# Substitutions in a minibinder against a DUF4298 protein

The target is a DUF4298 domain-containing protein from Eubacteriales, or possibly one domain of it.

Target sequence: MINDPHLQEAILRIRKMEKCFDMLLTARKKPIDPVHEKTLLAALKKYYEGGLWLYDYELDEKGLLPKDLKRGVLSQDAVYDFLSEIK

Starting minibinder: SRLARRVRERAKARAEALVRRMADEEDDEEEIEEIIAVGRAVIDSLMDSPRIQALLADDDEDSEDTREAIAILSRLARPHIRRAQYLVRARRQ

Backbone model:
Amino acid sequence: MINDPHLQEAILRIRKMEKCFDMLLTARKKPIDPVHEKTLLAALKKYYEGGLWLYDYELDEKGLLPKDLKRGVLSQDAVYDFLSEIK
Amino acid sequence: SRLARRVRERAKARAEALVRRMADEEDDEEEIEEIIAVGRAVIDSLMDSPRIQALLADDDEDSEDTREAIAILSRLARPHIRRAQYLVRARRQ
Repeated sequence: MINDPHLQEAILRIRKMEKCFDMLLTARKKPIDPVHEKTLLAALKKYYEGGLWLYDYELDEKGLLPKDLKRGVLSQDAVYDFLSEIK
Repeated sequence: SRLARRVRERAKARAEALVRRMADEEDDEEEIEEIIAVGRAVIDSLMDSPRIQALLADDDEDSEDTREAIAILSRLARPHIRRAQYLVRARRQ
């Protein structure tokens, strides 16, 4: 299970998207370079809209993700709420 | 058995009630129907899964396994519904 290439790929993706989401949340308080913020936002939208977020959410629900993996990005409503508040 | 089929139908109906409640957050009937279709398809697929079938094998609607099945159905359907809501709202803008 830990050596599953699809699971390893998902873990790397979740870490990347967790960092992306954390940077976007922090940017609400401390402005960052607008081009960089736009790039991060596009990546988060692609992740959420494209179906990979759902795939990773289901891995988490099945208990297949490492217990120590930080994954606030996979919480039930966090990305939905964030994306719904912006234009 | 007849009771087991009733337990399965009732668990499905509880998950579908969540779908209806979430879809009704929209005002547009075509959007509501689109969101309901998404939720129904997800629930139908989950009802066929070995995990849900095993949990609903008993004919006791008050069992811990039945409560767990309903919880799983709800937890897995809800993010699909939220994504569908997001997509219909994004199309308006």

Nothing here has been tested experimentally: every structure and every effect on binding is a model's prediction.

## 1. P79I and R83I

In the starting design, which serves as the first template, binder P79 rests against target W53, L54 and Y57. Binder R83 hydrogen-bonds to the backbone of target Y48 and E49 and lies against L54. Replacing both with isoleucine is computed to be strongly unfavorable, and the template stays.

No reliable bound arrangement emerges. Isoleucine may crowd position 79, and its side chain cannot supply hydrogen bonds at 83.

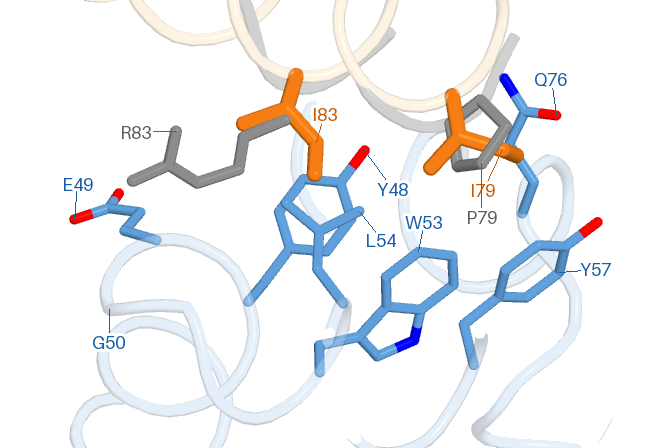
P79I and R83I near target Y48, E49, W53, L54 and Y57, with old side chains gray, new ones orange and target residues blue. Here and below, any dashes link polar atoms that lie close in one sampled model; the text counts only contacts that most of the models share.

## 2. L76I and P79L

Binder L76 contacts target Y57, E58 and E61, while P79 meets W53, L54 and Y57. The paired substitution is computed to be unfavorable and is dropped.

I76 reaches only target Y57, and L79 exchanges L54 for Q76. Binder R78 no longer packs against that glutamine, suggesting that the bulkier residue at 79 disturbs its neighbors.

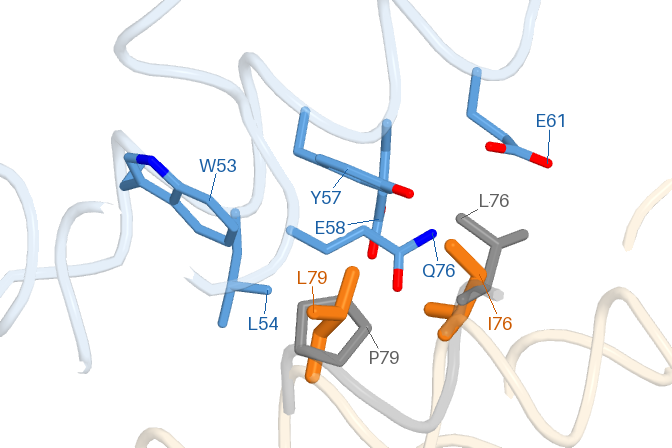
L76I and P79L beside target W53, L54, Y57, E58, E61 and Q76.

## 3. S45R and A54S

Neither binder S45, in helix 2, nor A54, in helix 3, touches the target consistently. This variant is computed to be favorable and becomes the template.

R45 forms a salt bridge with target E58, while S54 makes no lasting contact. A long, positive side chain reaching an acidic patch is the likely explanation, although the substitutions are not tested separately.

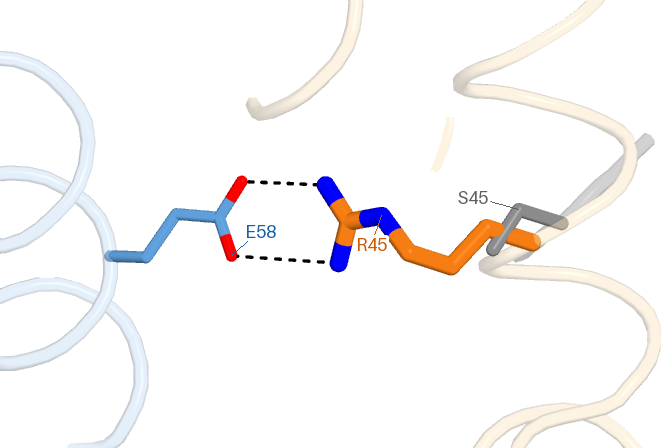
S45R with target E58.

## 4. I72L and Y86H

Binder I72 only grazes target E61. Binder Y86 lies against target Y48, E49, Y80 and L83 and hydrogen-bonds to E49. The combination is computed to be highly unfavorable, so the template is retained.

The model cannot place this variant with confidence. Y86H is the likelier cause, since a smaller, more polar ring would cover this largely hydrophobic patch less well.

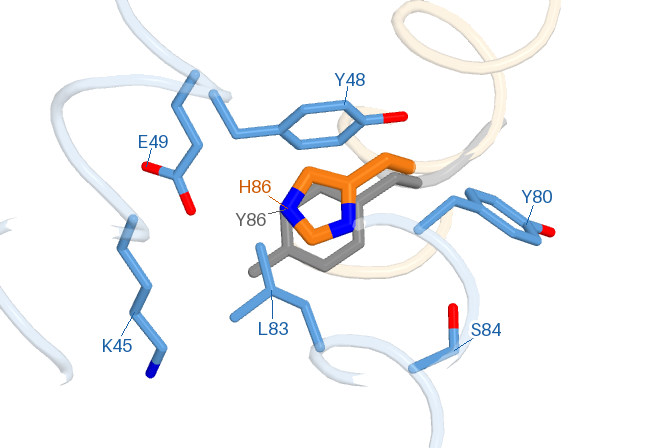
Y86H, with the variant overlaid on the earlier design's pose, near target Y48, E49, Y80 and L83.

## 5. P79A and R83H

In the current template, binder P79 touches target W53 and Y57. Binder R83 contacts target Y48 and L54 and bonds to the backbone of Y48 and E49. Together, these substitutions are computed to be favorable, and both enter the template.

A79 keeps the aromatic contacts. H83 preserves the packing and the bond to the Y48 backbone, and adds a hydrogen bond to Y48 through its own backbone. Binder R51 trades its salt bridge with target E61 for a bond to that residue's backbone, and R78 loses a hydrogen bond to target Q76. Alanine may regularize helix 4 by restoring the amide hydrogen that proline lacks, while histidine may fit more compactly than arginine.

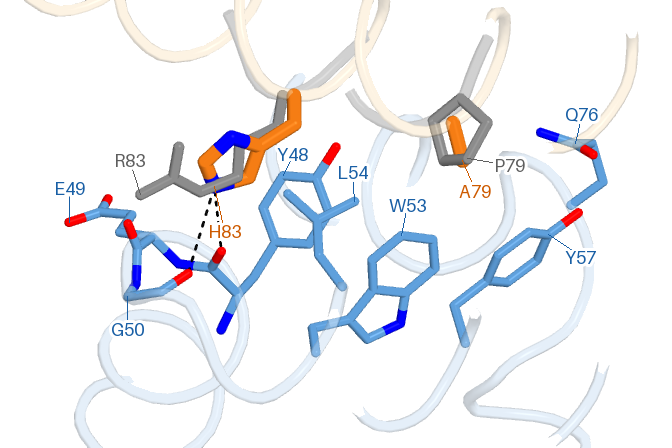
P79A and R83H near target Y48, E49, W53, L54 and Y57.

## 6. D48E and H83Q

Binder D48 has no stable target contact, whereas H83 bonds to target Y48 and leans on Y48 and L54. The pair is computed to be neutral and is not adopted.

Binder E48 stays clear of the target. Q83 reproduces the histidine's contacts and also bonds to the backbone of target E49. Glutamine's similar reach and polarity probably make it an adequate replacement.

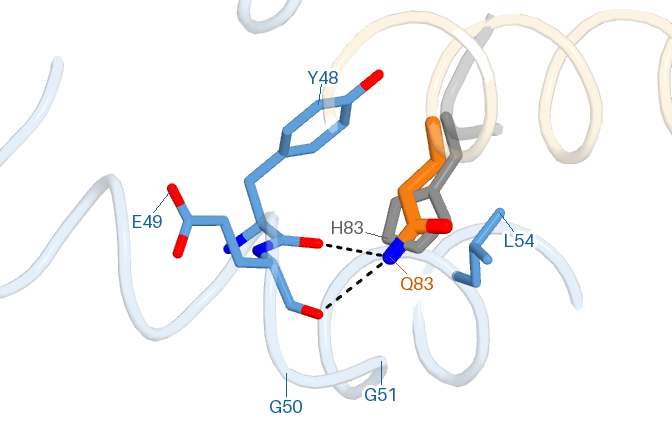
H83Q beside target Y48, E49 and L54.

## 7. A77G and A90L

Binder A77 and A90, both in helix 4, make no consistent contact with the target. The computed effect is neutral, leaving the template unchanged.

L90 reaches target E49, G77 makes no contact, and binder H83 loses the hydrogen bond from its own backbone to target Y48. Any benefit from the added packing may be offset by glycine's poor helix propensity.

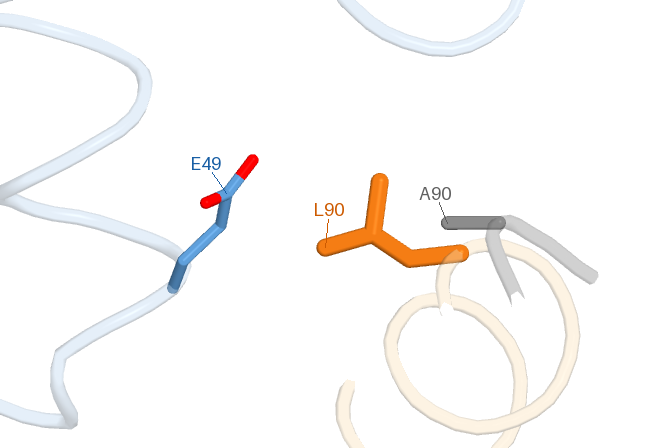
A90L next to target E49.

## 8. I72Y and L76R

Binder I72 brushes target E61, and L76 sits against Y57, E58 and E61. This variant is computed to be unfavorable and is set aside.

Y72 bonds to the backbone of target E61. R76 hydrogen-bonds to Y57 and pairs with D60, but leaves E58. Binder R75 loses its salt bridge to target E61, and A79 loses contact with W53. The new polar interactions appear not to repay the disrupted fit.

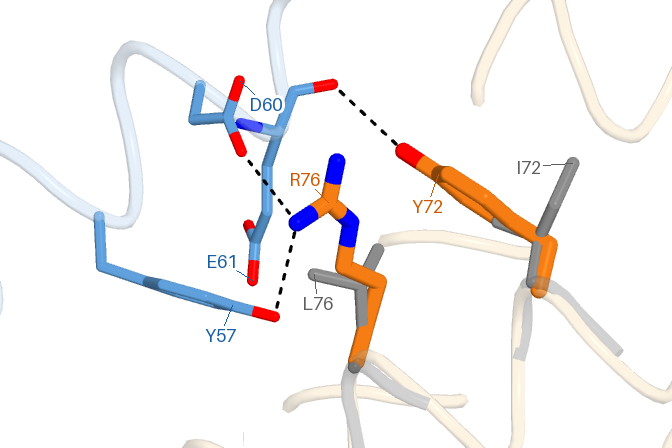
I72Y and L76R near target Y57, D60 and E61, with the old binder overlaid on the new pose.

## 9. L76I and Q85I

Binder L76 spans target Y57, E58 and E61, while Q85 scarcely reaches target Y80. The pair is computed to be neutral, and the template stands.

I76 holds target E58 and E61 but releases Y57, and I85 remains peripheral. Binder R82 gains a salt bridge with target D81, while R89 loses its bond to target Y80. Isoleucine's tolerance here suggests that P79L was the greater problem in variant 2, though the templates differ.

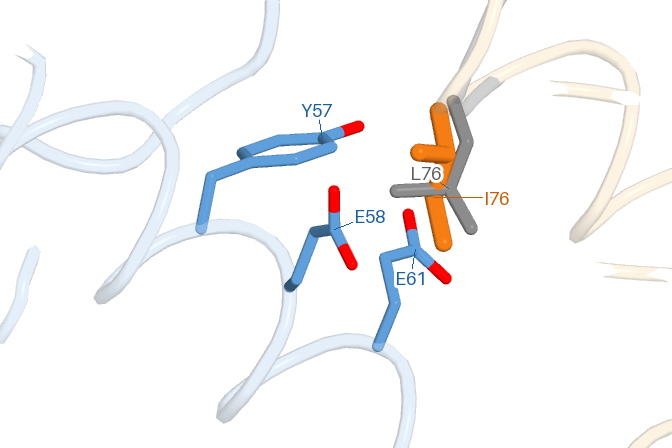
L76I against target Y57, E58 and E61.

## 10. R45K and R89I

Binder R45 forms a salt bridge with target E58, and R89 hydrogen-bonds to target Y80. Replacing both is computed to be unfavorable, so the arginines remain.

K45 makes no lasting contact, and I89 only skims target Y80 and S84. Because variant 9 loses the R89 bond without a net penalty, the missing salt bridge is the stronger suspect. Lysine keeps the charge but lacks arginine's reach and broad bonding group.

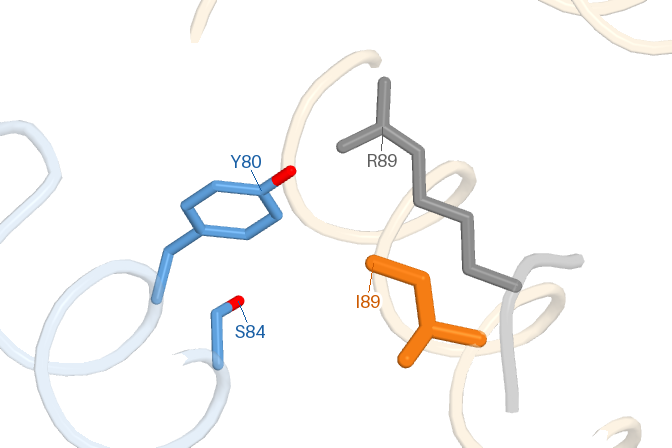
R89I near target Y80 and S84.

## 11. R82Y and H83N

Binder R82 lies against target Y80, and H83 engages target Y48 and L54. These substitutions are computed to be unfavorable and are not kept.

Y82 contacts target Q76 as well as Y80. N83 retains the packing and the bond to the Y48 backbone, but not the bond made by its own backbone. Binder R78 loses its salt bridge with target D77, so weaker charge pairing may contribute.

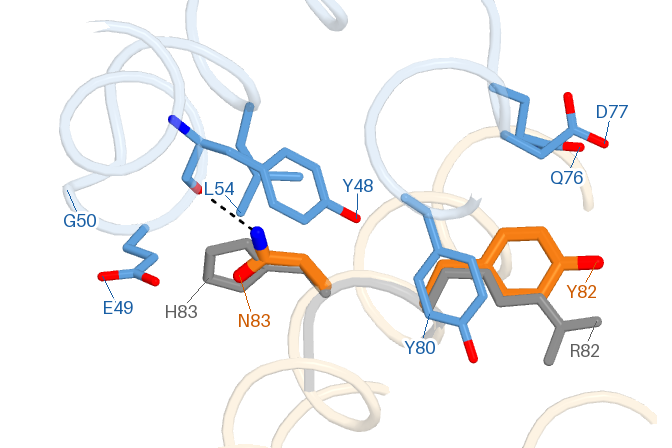
R82Y and H83N near target Y48, L54, Q76, D77 and Y80.

## 12. R75K and L76Y

Binder R75 packs against target E61 and forms a salt bridge with it, while L76 contacts Y57, E58 and E61. The computed result is strongly unfavorable, and the template is kept.

K75 loses the bridge and merely brushes target Y57 and Q76. Y76 gives up E58, and binder R51 no longer bonds to E61. As at position 45, positive charge alone seems insufficient to preserve an arginine's pairing.

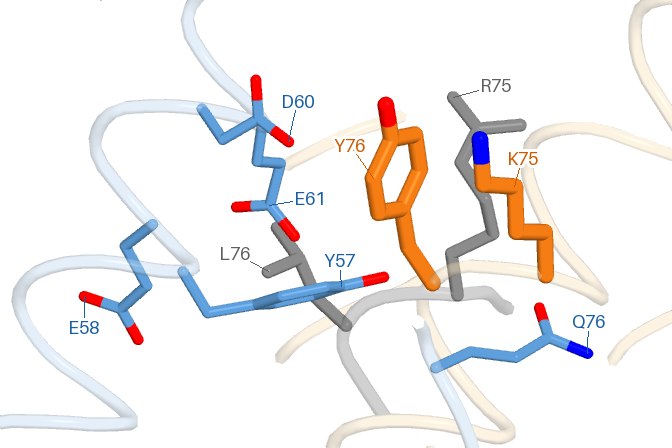
R75K and L76Y beside target Y57, E58, E61 and Q76.

## 13. R75G and L76N

This variant again replaces binder R75, which pairs with target E61, and L76, which covers Y57, E58 and E61. It is computed to be very unfavorable and is discarded.

G75 hardly touches the target. N76 hydrogen-bonds to target E61 but abandons Y57 and E58. That bond probably cannot make up for the lost salt bridge and nonpolar packing, and glycine may also loosen the helix.

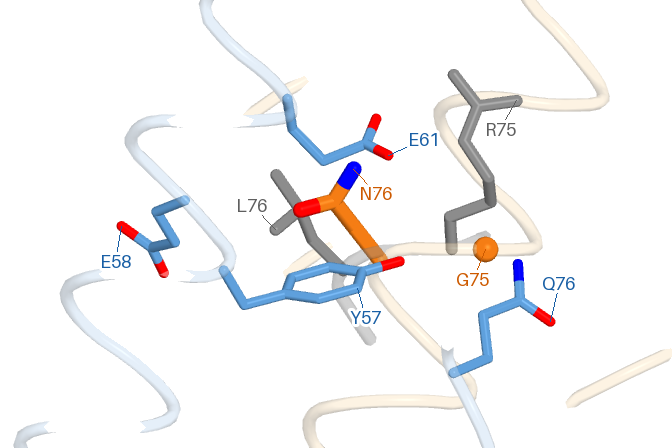
R75G and L76N near target Y57, E58, E61 and Q76.

## 14. A79L and H83Y

Binder A79 fits against target W53 and Y57, and H83 against Y48 and L54. Enlarging both is computed to be strongly unfavorable, so neither substitution is carried forward.

L79 adds contacts with target L54 and Q76, and Y83 bonds to the backbone of Y48, E49 and G51. However, binder L76 loses target E58, and R78 loses its packing on target Q76. The larger side chains may gain their contacts by displacing the rest of the helix.

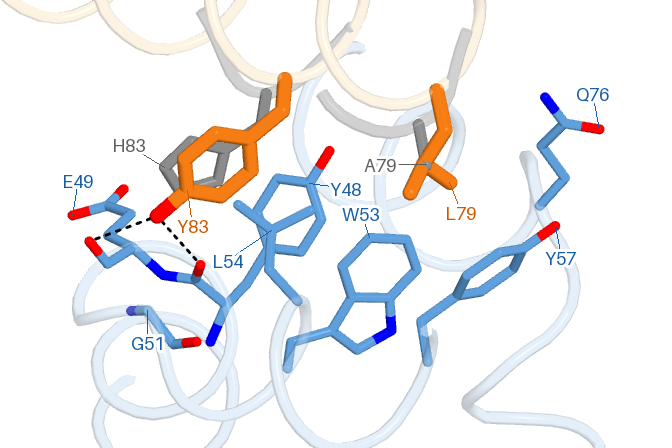
A79L and H83Y among target Y48, E49, G51, W53, L54, Y57 and Q76.

## 15. A71S and Y86W

Binder A71 has no steady target contact. Y86 covers target Y48, E49, Y80 and L83 and bonds to E49. The variant is computed to be neutral and does not replace the template.

S71 stays out of the interface, while W86 reproduces the tyrosine's contacts, including the hydrogen bond. Either large aromatic donor appears to suit this patch.

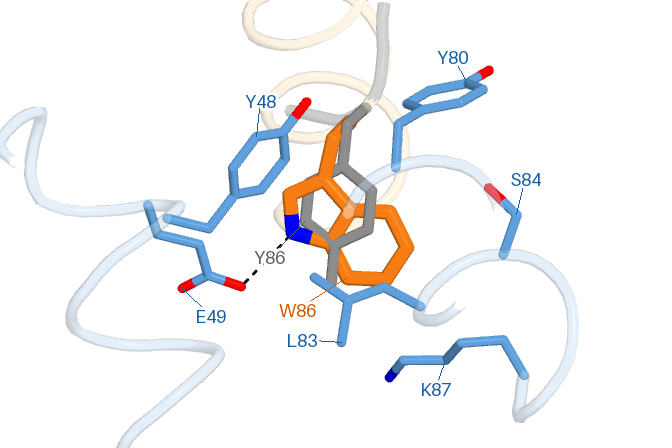
Y86W against target Y48, E49, Y80 and L83.

## 16. A79M and H80Q

Binder A79 touches target W53 and Y57, while binder H80 rests on target L54 and hydrogen-bonds to E58. The pair is computed to be unfavorable, and the template persists.

Q80 keeps L54 but loses the E58 bond. M79 extends to target Q76, and binder R78 stops packing there, as it does with leucine at 79. Crowding, the missing bond or both could be responsible.

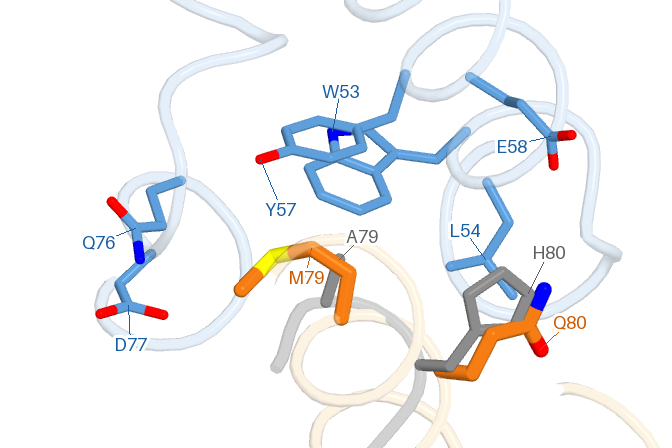
A79M and H80Q near target W53, L54, Y57, E58 and Q76.

## 17. L76N and H80F

Binder L76 and H80 both engage target E58, with L76 also touching Y57 and E61, and H80 touching L54. Substituting both is computed to be unfavorable, so both are retained.

N76 again contacts only target E61. F80 packs against target L54 and E58, but its ring cannot donate histidine's hydrogen bond. The cost probably reflects poorer packing at 76 and a less well satisfied carboxylate.

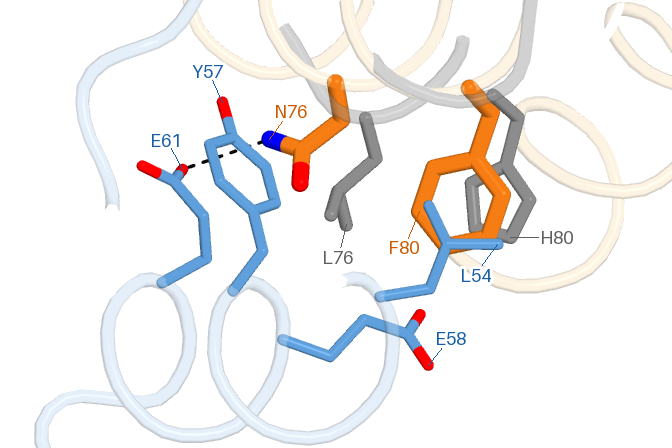
L76N and H80F beside target L54, Y57, E58 and E61.

## 18. R75E and L76H

Binder R75 pairs with target E61, next to L76 on Y57, E58 and E61. This combination is computed to be unfavorable and is not adopted.

E75 loses the salt bridge, and H76 bonds to target Y57 but leaves E58. Binder R45 switches from target E58 to E61, and A79 loses W53. That switch may cushion the charge reversal, but the contacts do not clearly explain why this variant fares less poorly than variant 12.

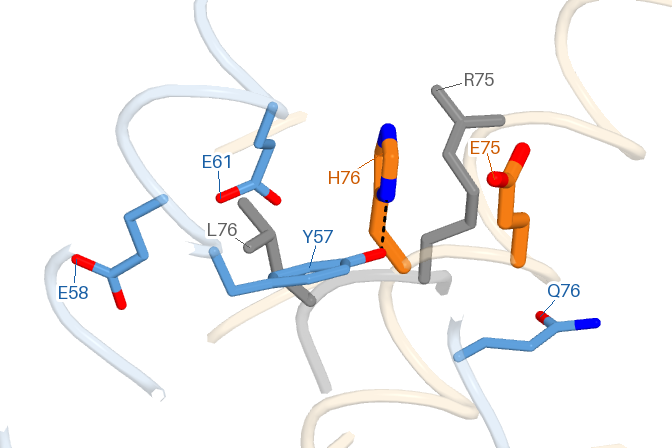
R75E and L76H near target Y57, E58, E61 and Q76.

## 19. L76K and R78H

Binder L76 contacts target Y57, E58 and E61, while R78 lies against target Q76 and forms a salt bridge with D77. The computed effect is highly unfavorable, and the template is unchanged.

K76 touches only target E61, H78 replaces the salt bridge with a hydrogen bond, and binder A79 loses target W53. Reduced packing and weaker charge pairing probably compound each other.

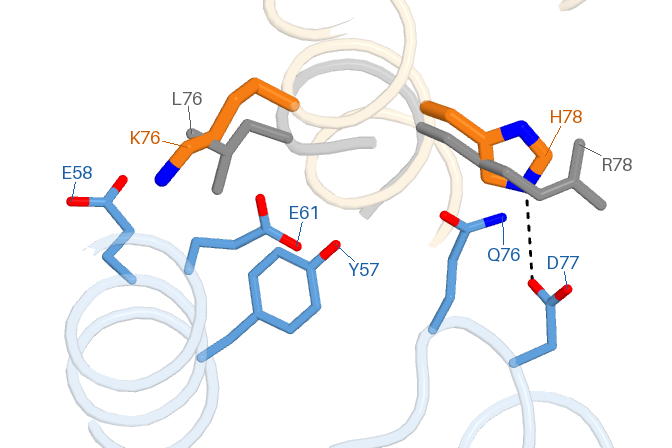
L76K and R78H beside target Y57, E58, E61, Q76 and D77.

## What the predictions favor

The best design is variant 5, which carries S45R, A54S, P79A and R83H. It is computed to be much more favorable than the starting minibinder, and its interface is modelled with confidence.

Final sequence: SRLARRVRERAKARAEALVRRMADEEDDEEEIEEIIAVGRAVIDRLMDSPRIQSLLADDDEDSEDTREAIAILSRLARAHIRHAQYLVRARRQ

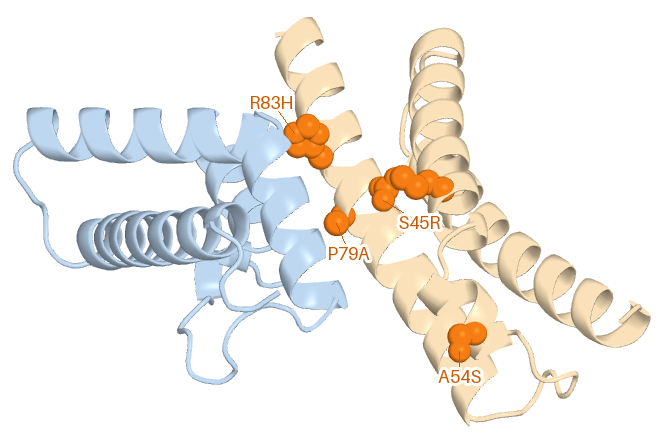
The final complex, with the target pale blue, the binder pale orange and side chains that differ from the start as orange spheres.

Binder helix 4 carries most of the interface. Because substitutions come in pairs, the preferences of individual positions are inferences. The predictions favor a leucine-sized aliphatic residue at 76, against target Y57, E58 and E61, and a small residue at 79, against W53 and Y57. Histidine suits 80, where it bonds to target E58. Histidine or glutamine suits 83, beside the target Y48 backbone, and tyrosine or tryptophan suits 86, over target Y48, E49, Y80 and L83.

Around this core, the predictions favor arginines at binder 45, 75 and 78, paired with target E58, E61 and D77, respectively. They argue against exchanging these arginines even for lysine or histidine, adding bulk at 79, placing polar or aromatic residues at 76, or shrinking the ring at 86. New contacts that displace this arrangement are best avoided.